Designing a minibinder against aralkylamine N-acetyltransferase

The site on this enzyme, from the mojavensis species complex, poses a problem of mixed chemistry. Its strands, helices and loops put greasy side chains close to acids, bases and polar backbone. A binder has to cover the nonpolar surface while finding partners for any polar groups it takes away from water. All structures and outcomes here are computed predictions of binding, and nothing has been measured.

Target sequence: MISGKNMQTHFEQEQDAYHLSMVEQNTCVVAVDEGESNKIVGVVLAGAQVPSDLENHRLMADKYGKFYKFMSEIEMEVNIFKRHGVSRVLYSHITAVERSMRGRGLGTRLTTAAMEVGRTMGFPLFVAYCTSFYSARQKQALGMKCIHAVAYADYKNERGEVVFEPPAPHTHVRYMMGIL

Starting binder, 73 residues: MIRDVKKAVIVDKDGNKRTIESDTGLTLLLYVSKDGRLVLSIENNETGQISRLPVKDSPYLLFDPEEFEVIDE

Backbone model:
């Protein structure tokens, strides 16, 4: 039965389609527990980004609310393709890990696997937006570098009001890049 | 939205990896739980198993809950 899906917002429907498109690219990785009949216990959703995606995201920046607008503005300011002279990157979109698997380094291992998929498929760079202090440290420990950062306190709407107030210790979004 | 997954990389608890190809695919749903956390639901279409995975890293961790349907119950 799909009765619950009838209440999805337009944004959620577009995001579900985006996530499925990443799976179709064969750029996603899952962790399974073989002792539990290969139950999926973790995932990285990642997909290709190309220069035309920058323009598409810019055109849609105001459509889906403040998160999408913020990410689109960072993406355009960085312009990874011009900055590094590349025609595509592997973008890590979501890391999700079962609660019982916390503290076992599974997120790090999944990201390592996603980077290896990217290397094997000939991607020159692996990129992620780290919205938390902890995710940025994880990516740094994997050899990724912060090439751009925005303090949440500095991101204001047109009325001069701070838009995002995440709890401590999260102070910046960081654009993280790894060479593959 | 339902699409088949044709390939996945498995990472075990010790960090070893191997590749699985699956023609049965996965069903993905991103939603907000009633406690306000972003969750990725993954159904293995071959086994019917459902994994509900709290998002640990994503730009959407700063999302306004009003941008997602809250699945509460």
């Amino acid at each position: 039965m799909i009765s619950g899906k009838n209440m999805q917002t337009h944004f959620e429907q577009e995001q579900d389609a985006y996530h499925l498109s990443m799976v179709e690219q064969n750029t996603c990785v899952v962790a399974v527990d073989e002792g539990e009949s290969n139950k999926i216990v973790g995932v990285v959703l990642a997909g290709a980004q190309v220069p035309s995606d920058l323009e598409n995201h810019r055109l849609m920046a105001d459509k889906y609310g403040k998160f999408y607008k913020f990410m689109s503005e960072i993406e355009m300011e960085v312009n990874i393709f011009k900055r590094h002279g590349v025609s595509r990157v592997l973008y890590s979109h979501i890391t999700a890990v079962e609660r019982s698997m916390r503290g076992r380094g599974l997120g790090t291992r999944l990201t390592t696997a996603a980077m290896e998929v990217g290397r094997t498929m000939g991607f020159p760079l692996f990129v992620a937006y780290c919205t938390s202090f902890y995710s940025a440290r994880q990516k740094q420990a994997l050899g990724m570098k912060c090439i751009h950062a925005v303090a949440y306190a500095d991101y204001k709407n047109e009325r001069g009001e701070v838009v995002f107030e995440p709890p401590a210790p999260h102070t910046h979004v960081r654009y993280m890049m790894g060479i593959l | 939205m339902i699409r088949d997954v044709k390939k996945a990389v498995i990472v075990d608890k010790d960090g070893n990896k191997r590749t699985i190809e699956s023609d049965t695919g996965l069903t993905l749903l991103l939603y907000v739980s009633k406690d306000g956390r972003l969750v990725l639901s993954i159904e293995n279409n071959e086994t019917g198993q459902i994994s509900r995975l709290p998002v640990k890293d994503s730009p959407y961790l700063l999302f306004d809950p009003e941008e997602f349907e809250v699945i509460d119950e």

Each candidate carries one or two edits to the binder and is compared with the incumbent, the best design so far. An edit carries forward only if its candidate becomes the incumbent.

1. Q: What does Ser51→Leu, in the binder's sixth strand, do?

A: The candidate is inferior by the score. In the incumbent, Ser51 rests against target Ile40 and hydrogen-bonds to its backbone. With leucine, the binder cannot be placed reliably, so there are no new contacts to inspect. Leucine is larger and has no hydroxyl, which suggests that this spot suits a small polar side chain.

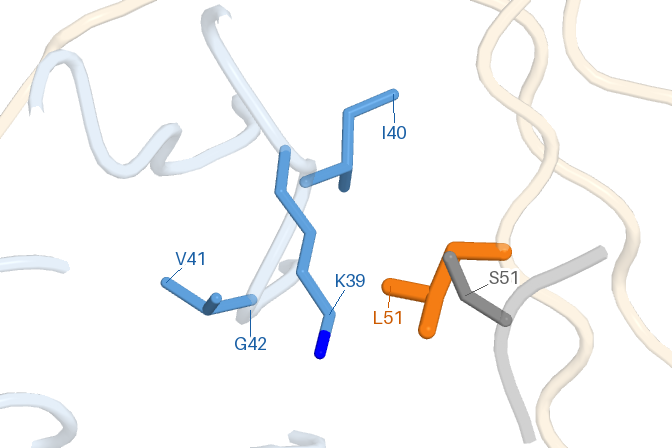
Ser51→Leu beside target Lys39, Ile40, Val41 and Gly42, with the old side chain in gray, the new one in orange and target residues in blue. The close-ups each come from a single predicted structure, whose polar contacts are dashed; only those that persist from model to model count as bonds in the text.

2. Q: How do Ile10→Val in the second strand and Leu53→Asn in the sixth fare together?

A: By the score, the pair is inferior. Ile10 ordinarily touches target Val32, while Leu53 nestles among target Val41, Gly42, Val43, Ala96, Val97 and Glu98. The candidate has no dependable predicted pose. An amide in that largely nonpolar pocket could be costly, but the shortening at position 10 may also matter.

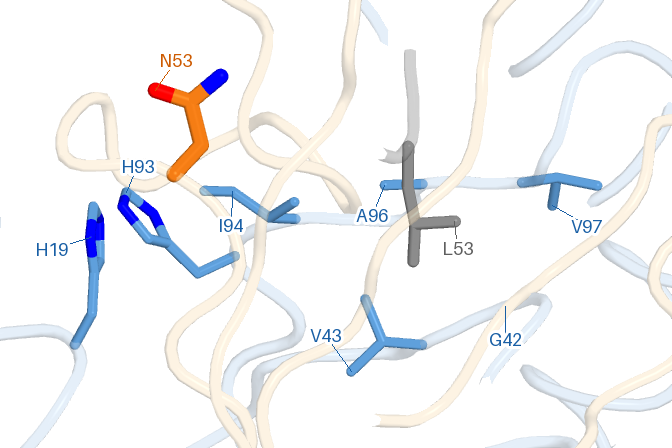
Leu53→Asn, laid onto the earlier design's pose, near target Gly42, Val43, Ala96 and Val97.

3. Q: What follows from Ile42→Met in the fifth strand with Pro59→Tyr in a loop?

A: This candidate is inferior by the score. The incumbent sets Ile42 against target Ile40 and Val43, and Pro59 against target Met71 and His93. After the edits, the binder's placement is uncertain. Methionine is more flexible than isoleucine, and tyrosine replaces a compact backbone restraint with a large ring. Either change could disturb the fit.

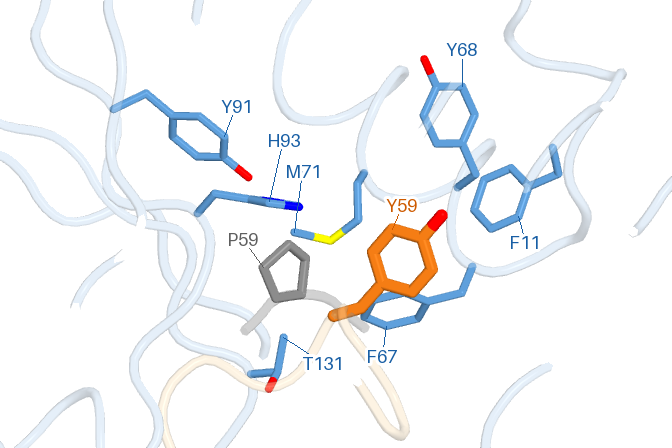
Pro59→Tyr with target Phe67, Tyr68, Met71 and His93 among the surrounding residues.

4. Q: What happens with Leu53→Phe alone?

A: The result is inferior by the score. Phenylalanine keeps a hydrophobic side chain at the position facing target Val41 to Val43 and Ala96 to Glu98, yet no trustworthy pose emerges. Because this edit stands alone, it shows that greasiness is not enough. The pocket probably selects for leucine's size and shape as well.

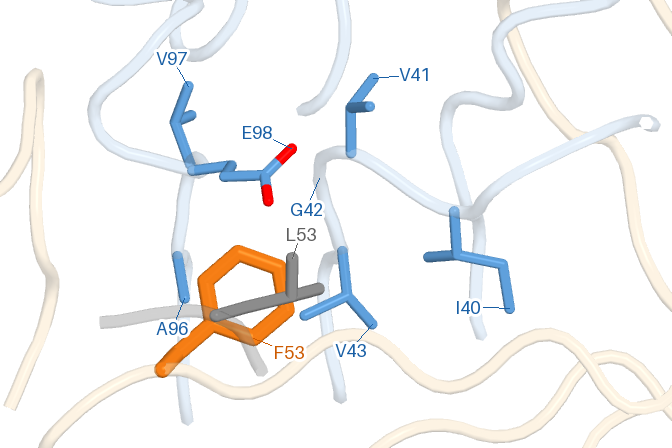
Leu53→Phe beside target Val41, Gly42, Val43, Ala96, Val97 and Glu98.

5. Q: How does the binder respond to Asp14→Glu in a loop and Leu26→Val in the fourth strand?

A: The candidate is about level with the incumbent by the score, and is not kept. Asp14 only grazes target Arg109, as Leu26 does target Ile40, and neither replacement makes a lasting contact. A hydrogen bond from the backbone of binder Leu30 to target Asp16 also disappears. These conservative edits seem to have little interface to disturb.

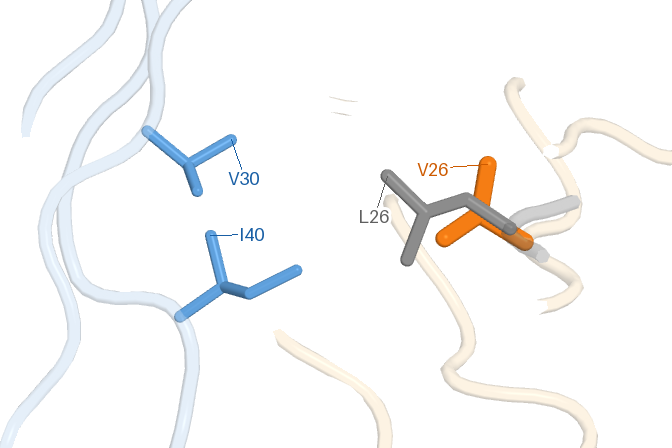
Leu26→Val near target Val30 and Ile40.

6. Q: What comes of Leu30→Lys in the fourth strand with Ile42→Tyr?

A: The score places this candidate as inferior. Leu30 lies against target His19 and Ile94, besides its backbone bond to target Asp16, and Ile42 covers target Ile40 and Val43. The edited binder finds no convincing pose. Burying lysine's charge or accommodating tyrosine's ring could be responsible, and the two cannot be separated.

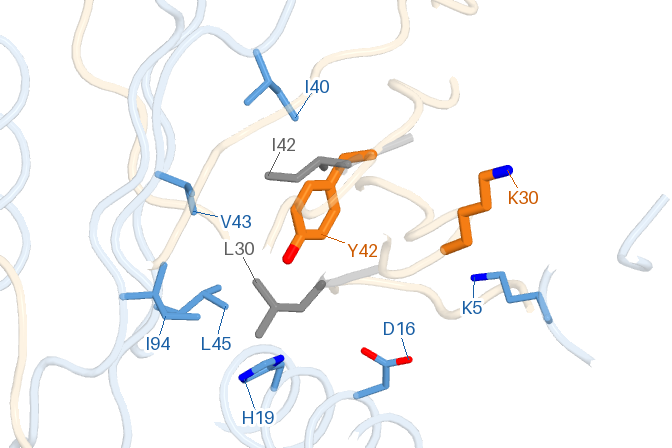
Leu30→Lys and Ile42→Tyr, laid onto the earlier design's pose, near target Asp16, His19, Ile40, Val43 and Ile94.

7. Q: What is the effect of Arg3→Trp in the first strand with Asp57→Leu in the sixth?

A: Together they are inferior by the score. Arg3 touches target Leu20 and forms a salt bridge with target Glu24. Asp57 pairs its backbone with target Thr95, touches target Ser135 and forms a salt bridge with target Lys139. Neither neutral replacement can supply such a bridge, which may explain why the candidate's pose is left unresolved.

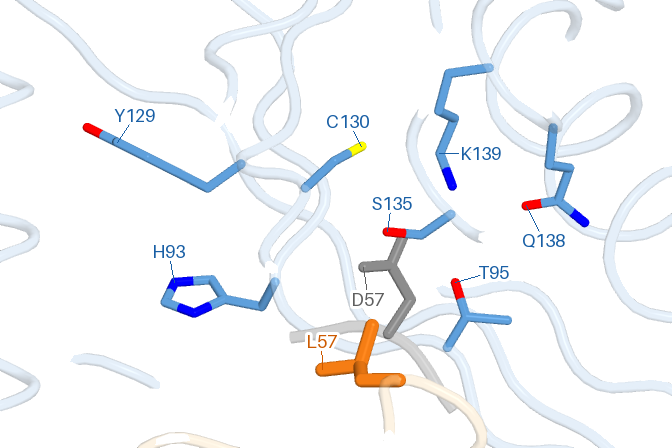
Asp57→Leu near target Thr95, Ser135, Gln138 and Lys139.

8. Q: What does Glu69→Asp, near the binder's C-terminus, change?

A: By the score it is roughly a tie, and the incumbent stays. Either acid hydrogen-bonds through its backbone to target Glu12 and holds a negative charge near that same residue, so the local chemistry is much as before. Elsewhere, binder Leu28 loses target Leu20 and binder Leu30 loses its bond to target Asp16, at no evident cost.

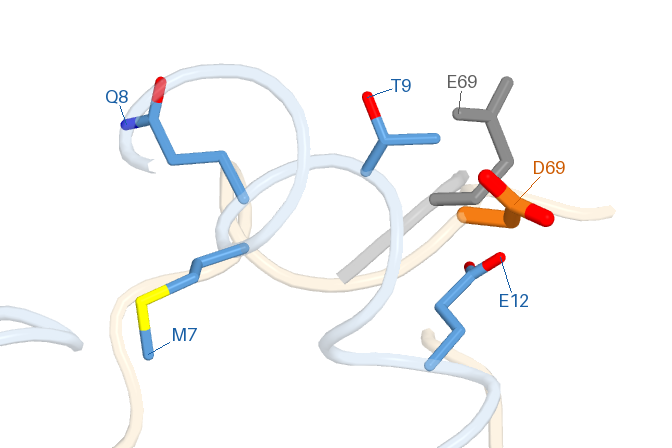
Glu69→Asp beside target Met7, Gln8, Thr9 and Glu12.

9. Q: How does the pair Asp57→Arg and Glu69→Lys compare?

A: It is inferior by the score. Lysine at 69 could in principle relieve the repulsion with target Glu12, but arginine at 57 replaces the partner of target Lys139 with a like charge. No reliable pose is available to check either idea. Both candidates that remove Asp57 fall behind, consistent with a need for an acid there, although each carries a second edit.

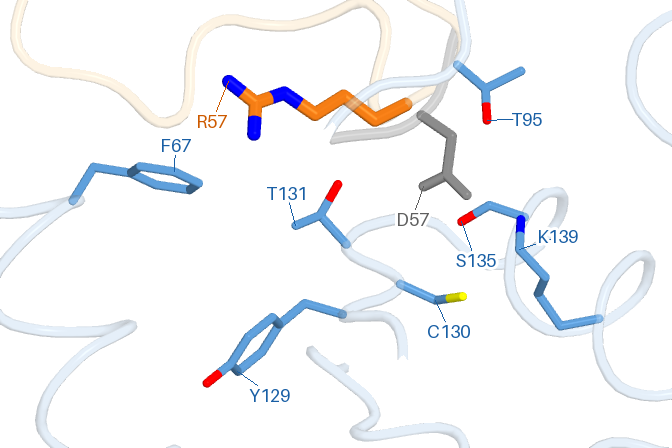
Asp57→Arg near target Thr95, Thr131, Ser135 and Lys139.

10. Q: Where does Pro54→Tyr, in the sixth strand, leave the design?

A: It is essentially unchanged by the score, so Pro54 remains. Tyrosine preserves the backbone hydrogen bond with target Val97 and adds packing against target Arg99, while binder Leu30 again loses its bond to target Asp16. The position evidently has room for a large side chain, but the added contact brings no net predicted gain.

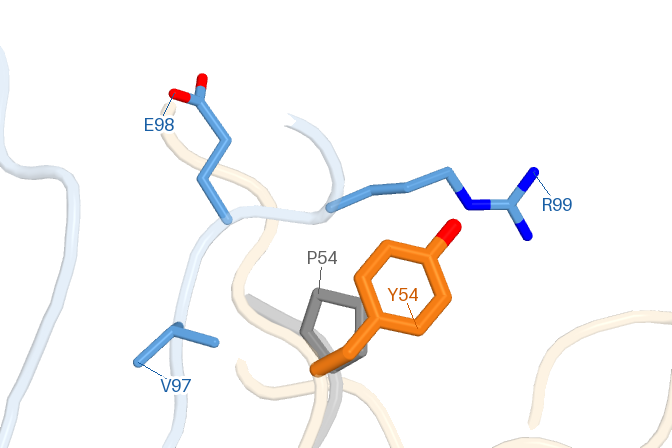
Pro54→Tyr beside target Val97, Glu98 and Arg99.

11. Q: What do Pro54→Glu and Lys56→Leu, both in the sixth strand, do together?

A: The candidate is far superior by the score and becomes the incumbent. Glu54 keeps the backbone bond with target Val97, lies against target Arg99 and forms salt bridges with both Arg99 and target Arg102. Position 56 retains its backbone bond with target Thr95 and its packing on Val97. Where lysine holds a positive charge near Arg102, however, leucine simply rests against it. The likely gain is better charge matching, with an attraction added and a repulsion removed, though neither edit is tested alone. The pose also shifts: binder Leu28 leaves target His19 and Leu20, and binder Leu30 gives up its bond to target Asp16.

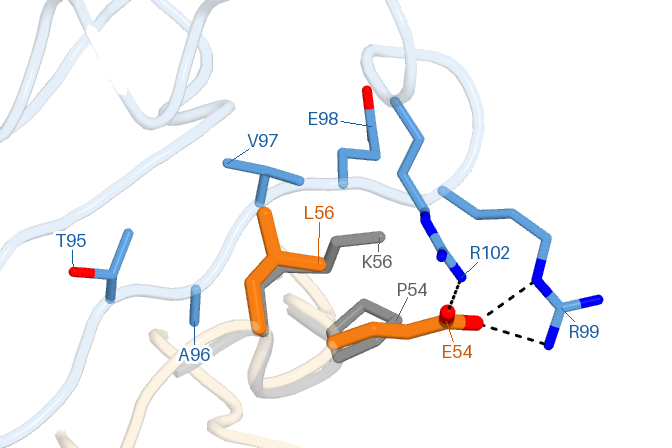
Pro54→Glu and Lys56→Leu with target Thr95, Val97, Arg99 and Arg102.

12. Q: What does Val9→Ile, in the second strand, do?

A: Superior by the score, this candidate takes over as the incumbent. In the shifted pose, Val9 has no consistent contact with the target. Ile9 reaches target Val29 and Val117 and makes a backbone hydrogen bond with target Val30, as binder Val11 now does too. One extra carbon plausibly fills a hydrophobic gap and helps seat the strand, while keeping the β-branching that strands favor.

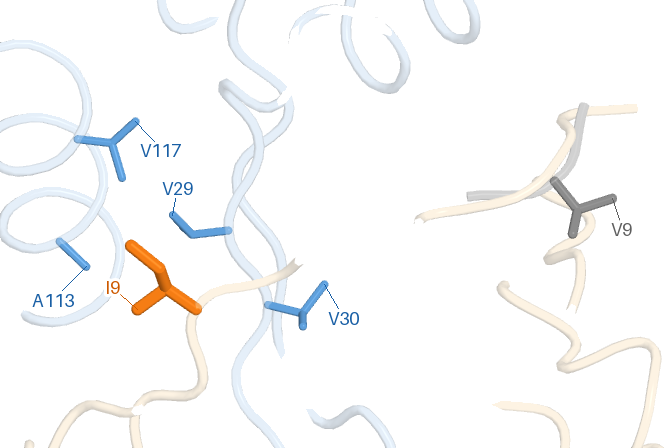
Val9→Ile, with the old binder laid onto the new pose, near target Val29, Val30, Ala113 and Val117.

13. Q: How do Ile42→Tyr and the loop edit Asp64→Ile fare?

A: This pair is far inferior by the score. Tyr42 touches the same target residues as isoleucine, Ile40 and Val43, while Ile64 loses the contact that Asp64 makes with target Phe67. Binder Gln49 and Ser58 lose their hydrogen bonds to the backbone of target Glu36 and His93, respectively, and binder Leu28 leaves target Leu45. New contacts from binder Met1 to target Ala17 and Leu20, and a salt bridge from binder Arg3 to target Glu24, do not compensate. The disturbance is spread out and cannot be assigned to one edit.

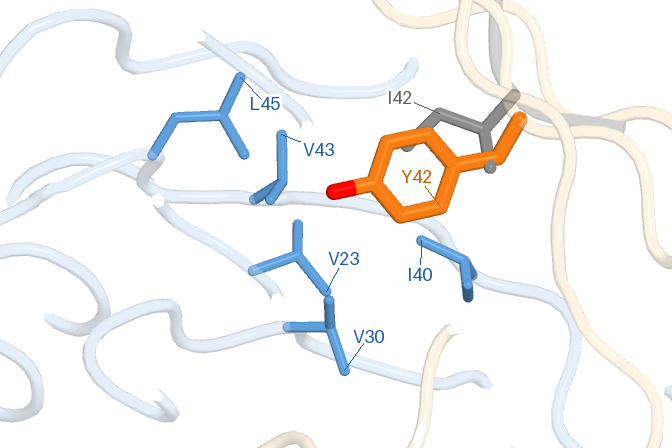
Ile42→Tyr among target Val30, Ile40, Val43 and Leu45.

14. Q: What happens with Pro59→Leu alone?

A: By the score, it is far inferior. Pro59 sits against target Met71 and Tyr129, whereas Leu59 meets target Thr131, Ser132 and His170. Just upstream, binder Asp57 loses both its backbone pairing with target Thr95 and its salt bridge with target Lys139, and binder Ser58 loses its bond to target His93. Binder Leu56 does gain packing on Thr95. Proline's ring probably holds the loop in a shape that lets its neighbors make their polar contacts.

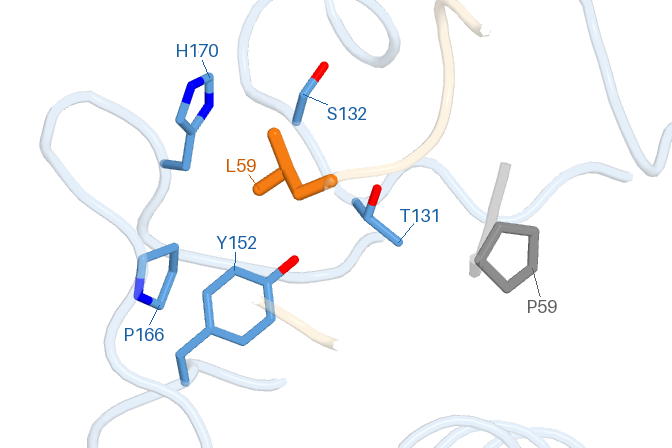
Pro59→Leu, with the old binder laid onto the new pose, near target Thr131, Ser132, Tyr152 and His170.

15. Q: What results from Glu54→Pro with Leu56→Ile?

A: The candidate proves inferior by the score. Both positions keep their backbone bonds, but Pro54 touches target Glu98 and cannot form the salt bridge with target Arg102. Ile56 adds packing on target Thr95 to that on Val97. The pose moves, binder Pro59 trades target Met71 for His93, binder Asp57 leaves target Ser135, and binder Ser58 loses its bond to His93. The missing acid is a plausible cause, but isoleucine may contribute too.

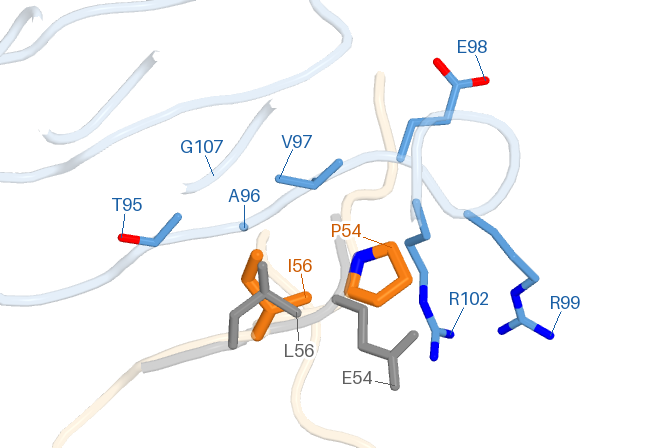
Glu54→Pro and Leu56→Ile with target Thr95, Val97, Glu98, Arg99 and Arg102.

16. Q: And what does Leu56→Ile do by itself?

A: It is inferior by the score, so Leu56 stays. Isoleucine keeps the backbone bond and touches target Thr95 and Arg102 as well as Val97, and binder Tyr60 gains target Phe67. However, binder Ile9 loses target Val29, binder Asp57 again leaves target Ser135, and Tyr60 loses a hydrogen bond to target His19. Branching next to the backbone may nudge the strand out of its best position. This edit could therefore account for some or all of the previous candidate's decline.

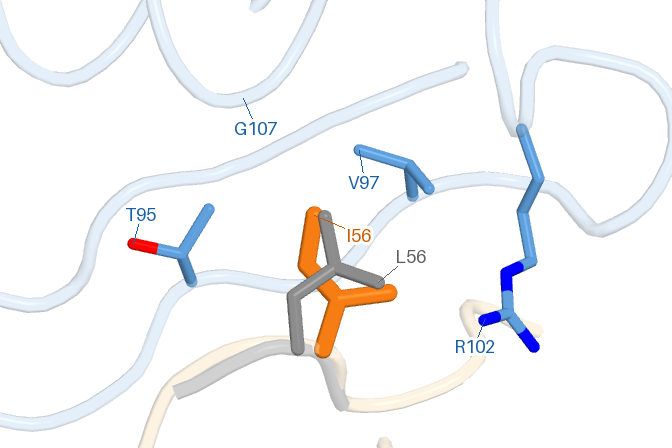
Leu56→Ile near target Thr95, Val97, Arg102 and Gly107.

17. Q: How do Val11→Ile in the second strand and Phe63→Met in a loop compare?

A: The pair is superior by the score and makes a new incumbent. Val11 offers a backbone bond with target Val30, while Ile11 instead packs against target Leu110 and Ala113 on a helix. Met63 retains phenylalanine's contacts with target Phe11 and Phe67 but not Tyr68. Binder Pro59 and Tyr60 now meet Phe67, and binder Asp64 exchanges that residue for a salt bridge with target Lys66. Tyr60 also loses a hydrogen bond to target Gln15. Longer reach at 11 or a more pliable side chain at 63 could explain the gain, and neither is isolated.

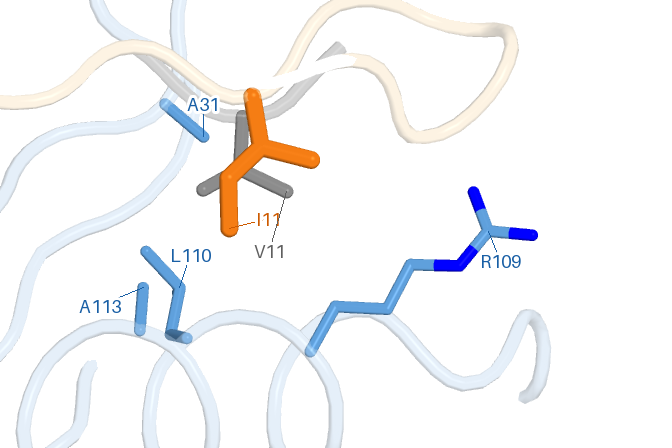
Val11→Ile near target Ala31, Arg109, Leu110 and Ala113.

18. Q: What does Pro59→Leu do in this incumbent?

A: Once again it is far inferior by the score, and proline stays. Leu59 keeps target Phe67 but loses Met71, and the pose shifts. Binder Leu56 gains packing on target Thr95, binder Phe68 meets target Phe11, and binder Glu69 bonds through its backbone to target Glu12. Yet binder Asp57 loses its links to target Thr95 and Lys139, and binder Ser58 its bond to target His93. The same losses in two backgrounds strengthen the inference that proline organizes this stretch.

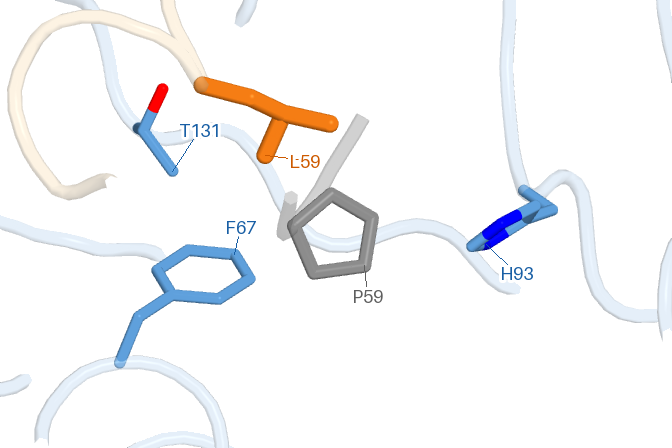
Pro59→Leu, with the old binder laid onto the new pose, near target Phe67, His93 and Thr131.

The best design overall is candidate 17, which carries Val9→Ile, Val11→Ile, Pro54→Glu, Lys56→Leu and Phe63→Met. It is far superior to the starting binder by the score, and its interface is predicted with confidence.

Final sequence: MIRDVKKAIIIDKDGNKRTIESDTGLTLLLYVSKDGRLVLSIENNETGQISRLEVLDSPYLLMDPEEFEVIDE

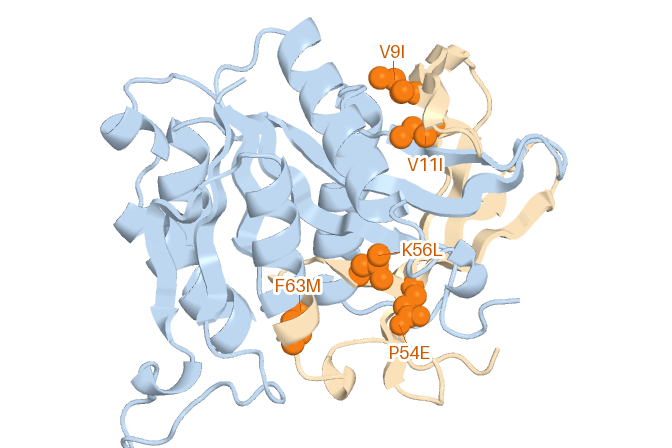
The whole final complex, with the target in pale blue, the binder in pale orange and the side chains that differ from the start as orange spheres.

What does this target want from a binder? The predictions favor a sixth strand whose backbone pairs with target Thr95 and Val97. Along it they favor a small hydrogen-bonding Ser51, Leu53 in the nonpolar pocket, and Glu54 with Leu56 facing target Arg99 and Arg102. They also favor keeping Asp57 opposite target Lys139, although that evidence comes from paired edits, and Pro59 to shape the following loop. Beyond it, binder Tyr60, Leu62 and Met63 gather around target Phe67. On the second strand, the predictions favor Ile9 against target Val29 and Val117 and, less certainly, Ile11 against target Leu110 and Ala113.

The single edits to avoid are leucine at 51 or 59, phenylalanine at 53 and isoleucine at 56. Paired edits also suggest caution over replacing Ile42 or putting positive charge at 56 or 57. Throughout, the predictions favor matched charges and side chains that fit without displacing nearby hydrogen bonds.